Side-chain changes in a minibinder for a Rhodococcus anti-sigma factor kinase

The surface this binder covers consists of an exposed β-strand, a neighboring helix and a proline-rich stretch. It belongs to a putative anti-sigma regulatory factor, a serine/threonine protein kinase from Rhodococcus sp. AW25M09. All structures and outcomes here are computed, not measured, and real binding may differ.

Target sequence: MTHPPSLQRWSHTAQAESNVATTIRRRLHSWVLELGVDRSLVDDIVLGVYEALANVVEHAYSSAPETGTMTITVTYEHETLTVTISDTGTWRPPTPTTGRSHGLQLAAAVADDLSVDHRPGLGTVVTAVWSRPLAAAGRT

Starting binder: MKLRLSNAPIEVEFIPLKNNKIIALIYIEFPDGGFILGPTKALEFDLKNPKDFFEKFGEELKKRLEEIKDRIKEFYPDAELVIEIEEEEQ

Computed backbone of the complex, before any changes:
Amino acid sequence: MTHPPSLQRWSHTAQAESNVATTIRRRLHSWVLELGVDRSLVDDIVLGVYEALANVVEHAYSSAPETGTMTITVTYEHETLTVTISDTGTWRPPTPTTGRSHGLQLAAAVADDLSVDHRPGLGTVVTAVWSRPLAAAGRT
Amino acid sequence: MKLRLSNAPIEVEFIPLKNNKIIALIYIEFPDGGFILGPTKALEFDLKNPKDFFEKFGEELKKRLEEIKDRIKEFYPDAELVIEIEEEEQ
Repeated sequence: MTHPPSLQRWSHTAQAESNVATTIRRRLHSWVLELGVDRSLVDDIVLGVYEALANVVEHAYSSAPETGTMTITVTYEHETLTVTISDTGTWRPPTPTTGRSHGLQLAAAVADDLSVDHRPGLGTVVTAVWSRPLAAAGRT
Repeated sequence: MKLRLSNAPIEVEFIPLKNNKIIALIYIEFPDGGFILGPTKALEFDLKNPKDFFEKFGEELKKRLEEIKDRIKEFYPDAELVIEIEEEEQ
């Protein structure tokens, strides 16, 4: 038994605030280390997820009278790490046609798959996927 | 090479990375104000064999459009993926 169970999951819903995003970043960092994620990927995973959380904090509710919530779900199943971050706000990430920051785009460069899906009235879901992220066992 | 979604708008931006790699940002905006943004994984680019990059990018684009085709057909029922490779010049 050199690996954690084949299915591990945690989820957190809280108000979309900077201190919450920072706390989630620290939990995620510890969690992926304990899971056995390859050290070459740990910083990239944490950075990509934090950038997505920061976008929610800064933009999702900027026009609303009160800050809404965000939900992160992290699942490791079938040798695949999946992170979803959702909100019910109205933010838009920068697009190819409007000039570019490298924030979420740089985080996306290190994931095996990243998508952002926004639907008016429902909000935004960011999904990031890493296939086979754990360090190779038994390597000599 | 030209990659486009027939009868629906799609935007692609190629972002060069270090180590001779490129990611492509694929962006689709729908009339109701919704959108999908789906960057590809980083693909290798070799100046001496640029066709290999465009073939791999075409495969990645096709996979992503298939994953969201129901959403695309909801707004653009006549949409078709058209892949044209025009490598004679820039």

The binder has 90 residues, and every residue mentioned with a higher number is the target's. The binder's fourth strand pairs with the target strand through backbone hydrogen bonds, Phe35 to His118 and Leu37 to Val116. Its second and third strands face Pro96, Gln105 and Ala109, while its helix presents Arg64 and Arg71 to Asp113 and Asp117.

1. The first variant is I36N, and it is predicted to bind about as tightly as the starting design. On the fourth strand, Ile36 packs against Asp117, whereas Asn36 hydrogen-bonds to it. A polar partner suits a carboxylate, but the gain may only offset the lost packing. Ile36 stays.

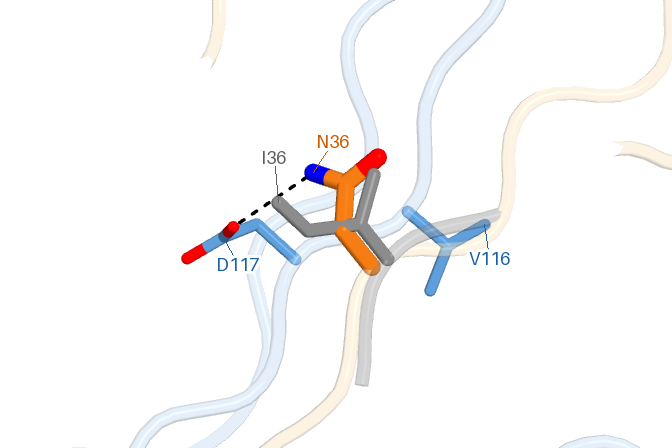
I36N beside Val116 and Asp117, with the old side chain gray, the new one orange and target residues blue. Only one of the repeated predictions is pictured each time, with dashes for its possible hydrogen bonds; only those that persist from model to model count as bonds in the text.

2. Should I15V + R71L be made, predicted recognition of the target deteriorates sharply. No reliable complex emerges, so only the old contacts can guide us. Ile15, on the second strand, rests against Gln105. Arg71 forms a salt bridge with Asp117, hydrogen-bonds to the His118 backbone and lies along Arg119. Leucine can make neither polar interaction, which is the likelier problem, though the substitutions are not tested separately.

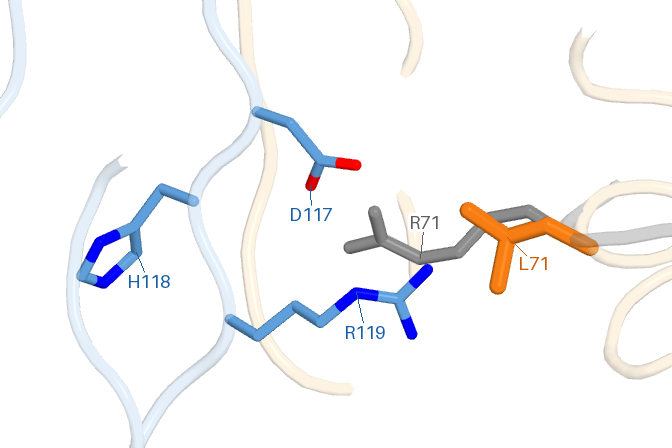
R71L overlaid on the earlier pose, near Asp117, His118 and Arg119.

3. Modeling suggests that with F35Y + L37I + R71K the binder loses much of its affinity. Its placement becomes uncertain. The substitutions look conservative, yet they alter Phe35 against Pro93, Val116 and His118, Leu37 against Val116, and the arginine at Asp117. This variant cannot tell us which matters most.

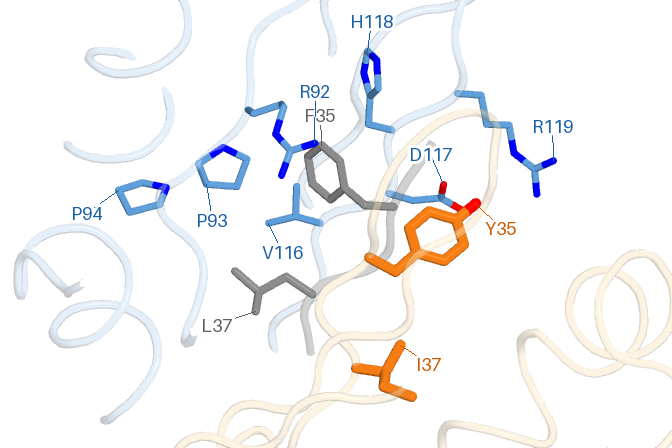
F35Y and L37I overlaid on the earlier pose, near Arg92 to Pro94 and Val116 to Arg119.

4. If we introduce G33V + F35Q + L37M, we see much looser predicted binding. The model finds no convincing arrangement. Gly33 only grazes His118 and Pro120, and valine might crowd that spot or strain the backbone. Glutamine removes the ring covering Pro93, and methionine puts a more flexible chain by Val116. Any of these could contribute.

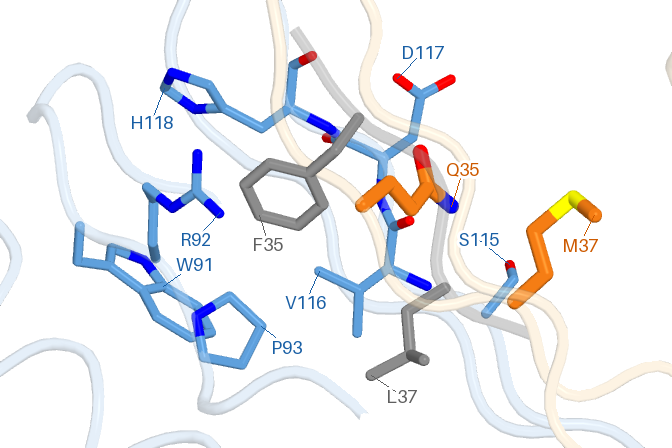
F35Q and L37M overlaid on the earlier pose, near Trp91 to Pro93 and Ser115 to His118.

5. Next comes E13Y, which gives a binder predicted to hold about as well as the starting design. Glu13, on the second strand, packs against Pro96, and tyrosine extends the contact to Thr97. Aromatic rings often sit well on proline, but the extra contact brings no clear benefit, so Glu13 remains.

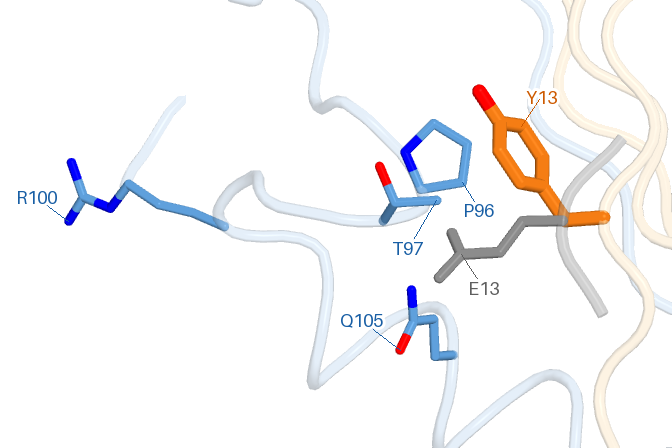
E13Y with Pro96, Thr97, Arg100 and Gln105.

6. Should R71K be made alone, recognition is expected to deteriorate severely. The binder no longer has a dependable pose, although the positive charge is preserved. Arginine's longer reach and broad guanidinium group probably let it engage Asp117 and the His118 backbone together, which lysine would struggle to do. This substitution could by itself account for variant 3.

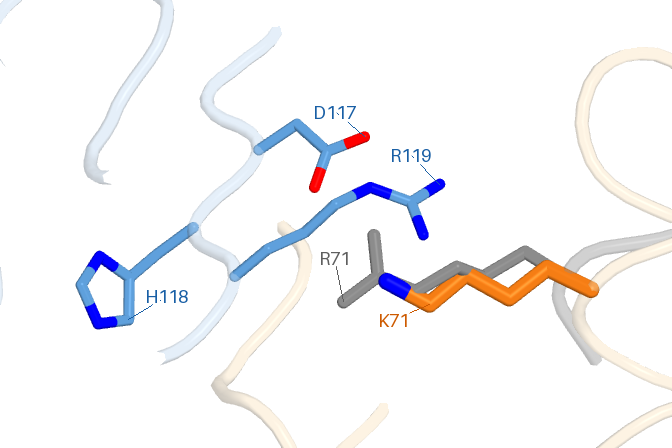
R71K overlaid on the earlier pose, near Asp117, His118 and Arg119.

7. With I23W + R64E + R71Y, modeling points to a large loss of affinity. There is no trustworthy complex to inspect. Tryptophan may be too bulky where Ile23, on the third strand, meets Ala109. The helix also gives up its salt bridges to Asp113 and Asp117, and Glu64 would bring a like charge toward Asp113.

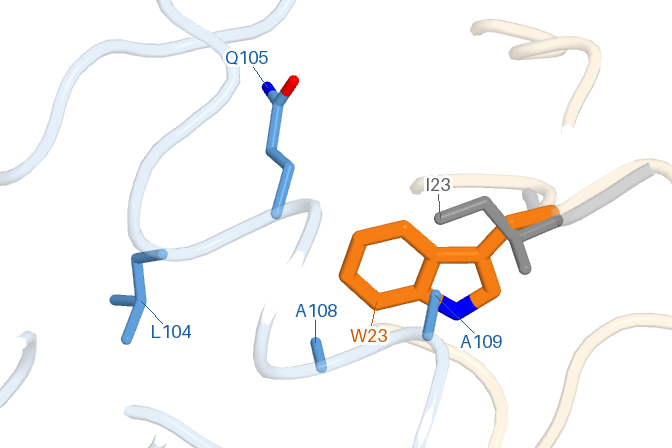
I23W overlaid on the earlier pose, near Leu104, Gln105, Ala108 and Ala109.

8. If we introduce G38I, we see tighter predicted binding. Gly38, on the fourth strand, scarcely reaches Leu114 and Ser115, while isoleucine packs against Ser115. Arg64 also settles against Asp113. A β-branched residue favors strand geometry, so it plausibly steadies the paired edge as well as filling space. This becomes the best design so far.

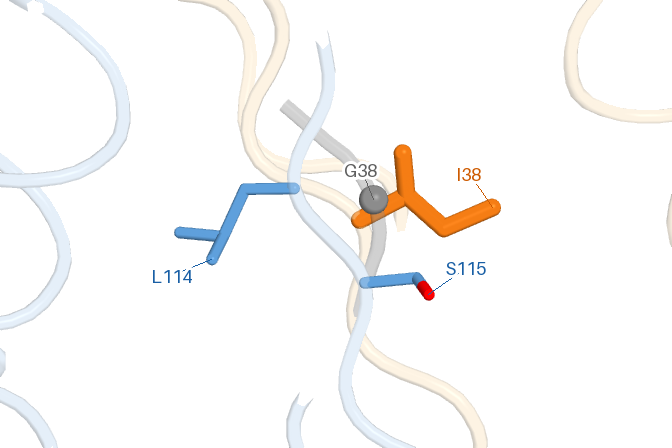
G38I with Leu114 and Ser115.

9. Now G33S + G34Q + R71E is evaluated, and the result is predicted to bind far more loosely than the best design so far. No credible pose is found. Both glycines skim His118 and Pro120, where side chains may fit poorly. Glutamate would also replace the attraction between Arg71 and Asp117 with repulsion.

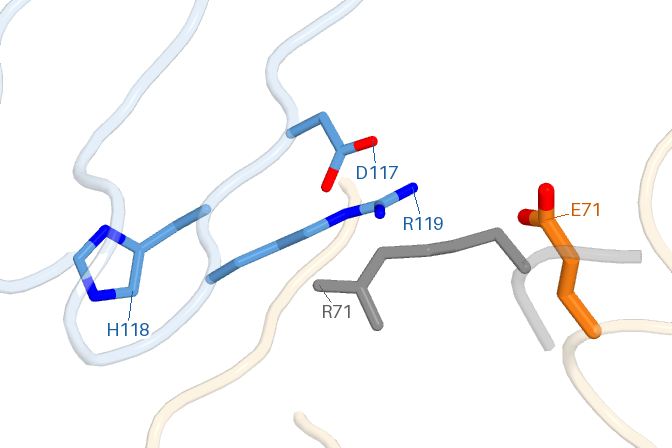
R71E overlaid on the earlier pose, near Asp117, His118 and Arg119.

10. Should F35W + P39I be made, predicted recognition improves. Trp35 keeps phenylalanine's contacts with Trp91, Pro93, Val116 and His118 and also reaches Arg92. Ile39 keeps proline's packing on Ala108 and Leu114, adds Leu104, and hydrogen-bonds to the Leu114 backbone. Proline has no amide hydrogen to donate, so replacing it likely extends the strand pairing. The credit cannot be divided, and both substitutions are carried forward.

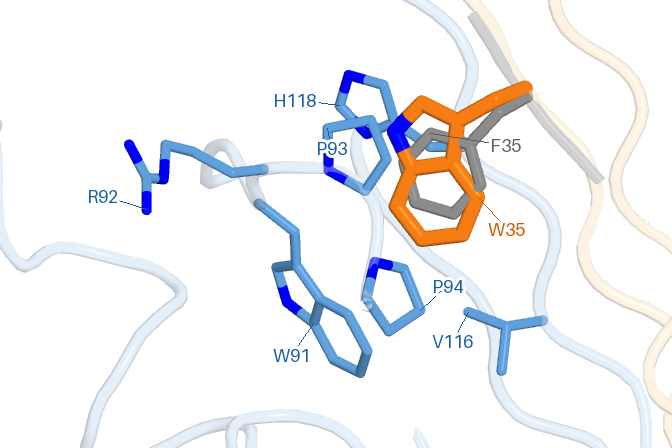
F35W with Trp91 to Pro94, Val116 and His118.

11. Modeling suggests that with L17I + W35H + I39E the binder roughly retains its affinity. Ile17, on the second strand, touches Ala109 as leucine does. The smaller His35 holds Arg92 and Pro93 but lets go of Trp91 and Val116. Glu39 loses Leu104, yet touches Asp113 and adds a side-chain hydrogen bond to the Leu114 backbone. Strand pairing survives at both positions, which may explain the tolerance. The variant is not adopted.

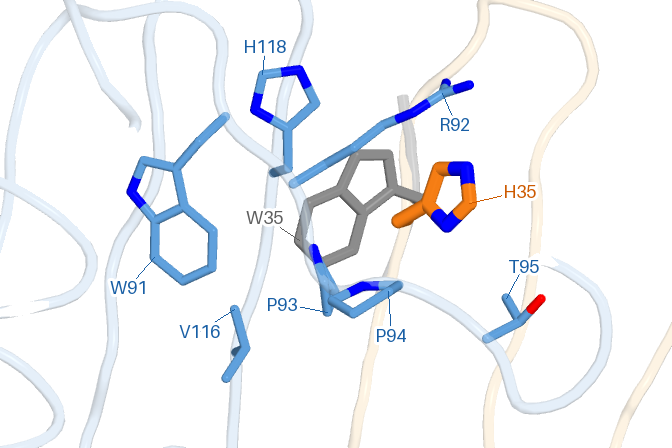
W35H with Trp91 to Thr95, Val116 and His118.

12. If we introduce D32V + G33I + W35Y, we see a steep drop in predicted binding. The model cannot place the binder with confidence. Asp32 sits in a loop against Pro120, and β-branched residues there and at neighboring Gly33 could distort the turn. Tyrosine shrinks the ring at 35, but so does histidine in variant 11, making the loop the stronger suspect.

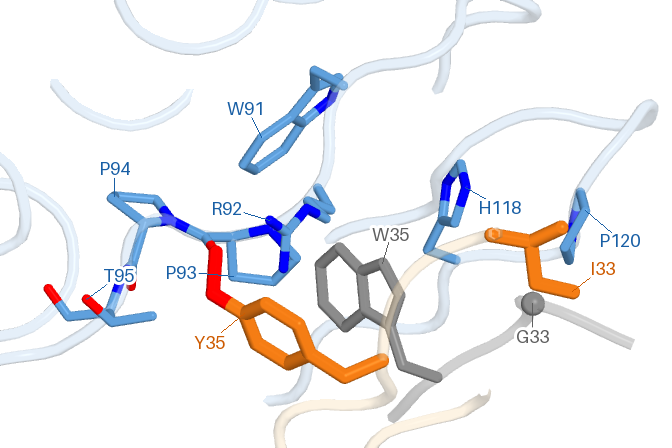
W35Y and G33I with Trp91 to Thr95, His118 and Pro120.

13. Here it is Y27F, and the binder is predicted to be about as tight as the best design so far. On the third strand, Tyr27 packs against Pro93, while phenylalanine leans on Pro96 instead. The hydroxyl appears dispensable, with one proline contact traded for another. The substitution is not kept.

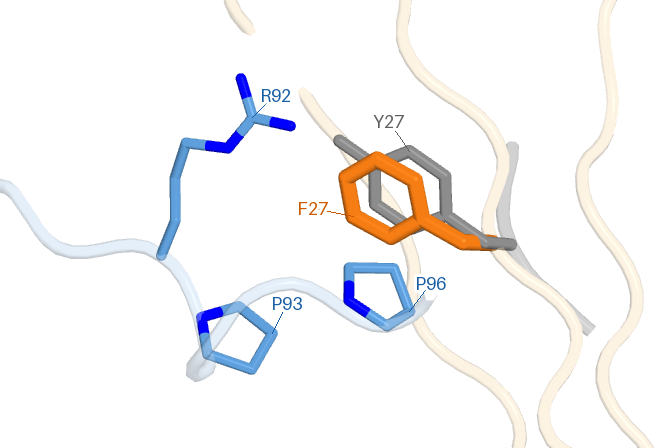
Y27F with Arg92, Pro93 and Pro96.

14. Should Y27W + W35Y + R64K be made, recognition is expected to improve. Trp27 spans Arg92, Pro93 and Pro96, where tyrosine covers only Pro93. Tyr35 preserves tryptophan's contacts and adds a hydrogen bond to the Trp91 backbone. Lys64 keeps the Asp113 salt bridge and shifts its backbone hydrogen bond from Leu114 to Asp112. Ile23 and Ala42 also engage Ala109. Broader coverage of the proline-rich stretch plausibly helps, though no substitution is isolated. The trio becomes the best design so far.

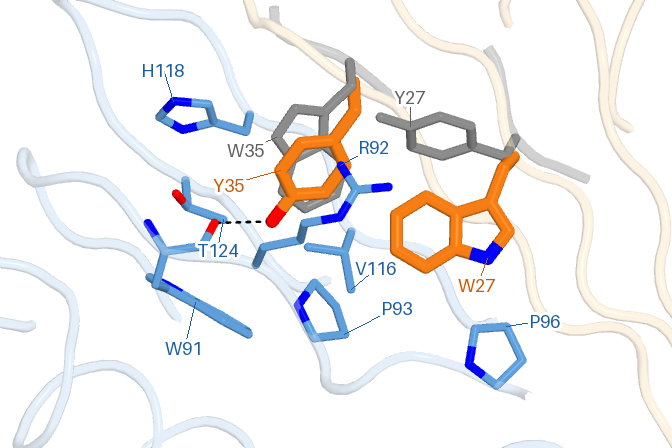
W35Y and Y27W with Trp91 to Pro93, Pro96, Val116, His118 and Thr124.

15. With D32I, modeling indicates that the binder loses a great deal of affinity. Aspartate packs against Pro120, but isoleucine hardly reaches it. The hydrogen bonds from Tyr35 to Trp91 and from Lys64 to Asp112 also disappear. Aspartate often stabilizes turns, so the loop's shape may be what suffers, in keeping with variant 12. Asp32 stays.

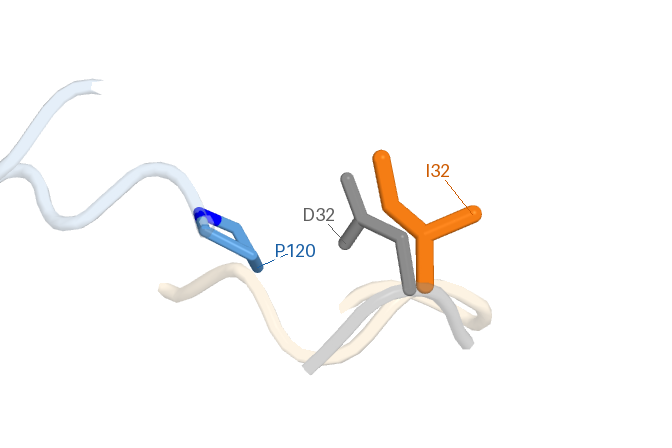
D32I beside Pro120.

16. If we introduce E13Y + G34S, we see looser predicted binding. Tyr13 packs on Pro96 just as glutamate does. Ser34 touches Arg119, where glycine merely brushes His118 and Pro120. Meanwhile Asp32 leaves Pro120, and Ile23 and Ala42 lose hold of Ala109. Since E13Y is neutral in variant 5, serine is the likelier cause, although the surrounding design has changed.

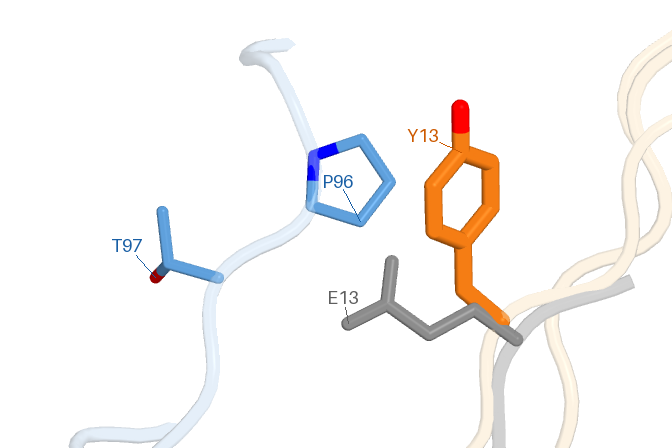
E13Y with Pro96 and Thr97.

17. The variant I23E + I39W + R71K is predicted to bind much more loosely than the best design so far. Glu23 makes no stable contact where isoleucine packs on Gln105 and Ala109. Trp39 stays paired with Leu114 but misses Leu104. Lys71 keeps the Asp117 salt bridge yet loses the His118 backbone bond, supporting the idea that charge alone is insufficient. The binder shifts, pulling Trp27 off Arg92 and Pro93.

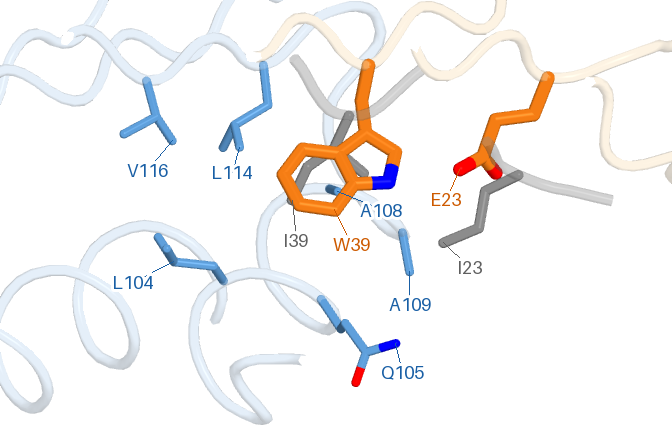
I39W and I23E with Leu104, Gln105, Ala108, Ala109, Leu114 and Val116.

The overall best is variant 14, which carries Y27W + F35Y + G38I + P39I + R64K. It has a confidently modeled interface and is predicted to bind far better than the starting design.

Final binder: MKLRLSNAPIEVEFIPLKNNKIIALIWIEFPDGGYILIITKALEFDLKNPKDFFEKFGEELKKKLEEIKDRIKEFYPDAELVIEIEEEEQ

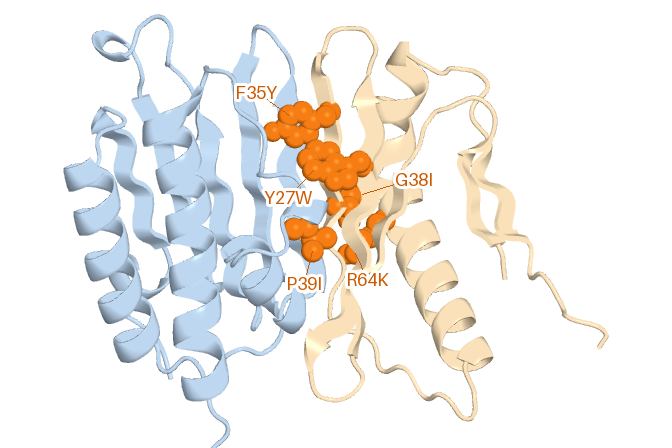
The final complex, with the target pale blue, the binder pale orange and side chains that differ from the start as orange spheres.

For this target, the predictions favor a binder strand paired with Leu114, Val116 and His118 through positions 39, 37 and 35. Isoleucine suits 38, and 39 appears to benefit from a free backbone amide, with isoleucine also reaching Leu104. Aromatic rings at 27 and 35, here tryptophan and tyrosine, cover the stretch from Trp91 to Pro96, while Ile23 supplies a compact hydrophobic contact with Ala109.

On the binder's helix, the predictions favor positive charges opposite the target's aspartates. Either arginine or lysine serves at 64, but every variant lacking Arg71 fares far worse. They also argue against branched hydrophobic residues at 32 and, less firmly because these changes never come alone, against replacing Gly33, Gly34 or Ile23. Position 13 accepts tyrosine and 36 accepts asparagine, with no predicted gain.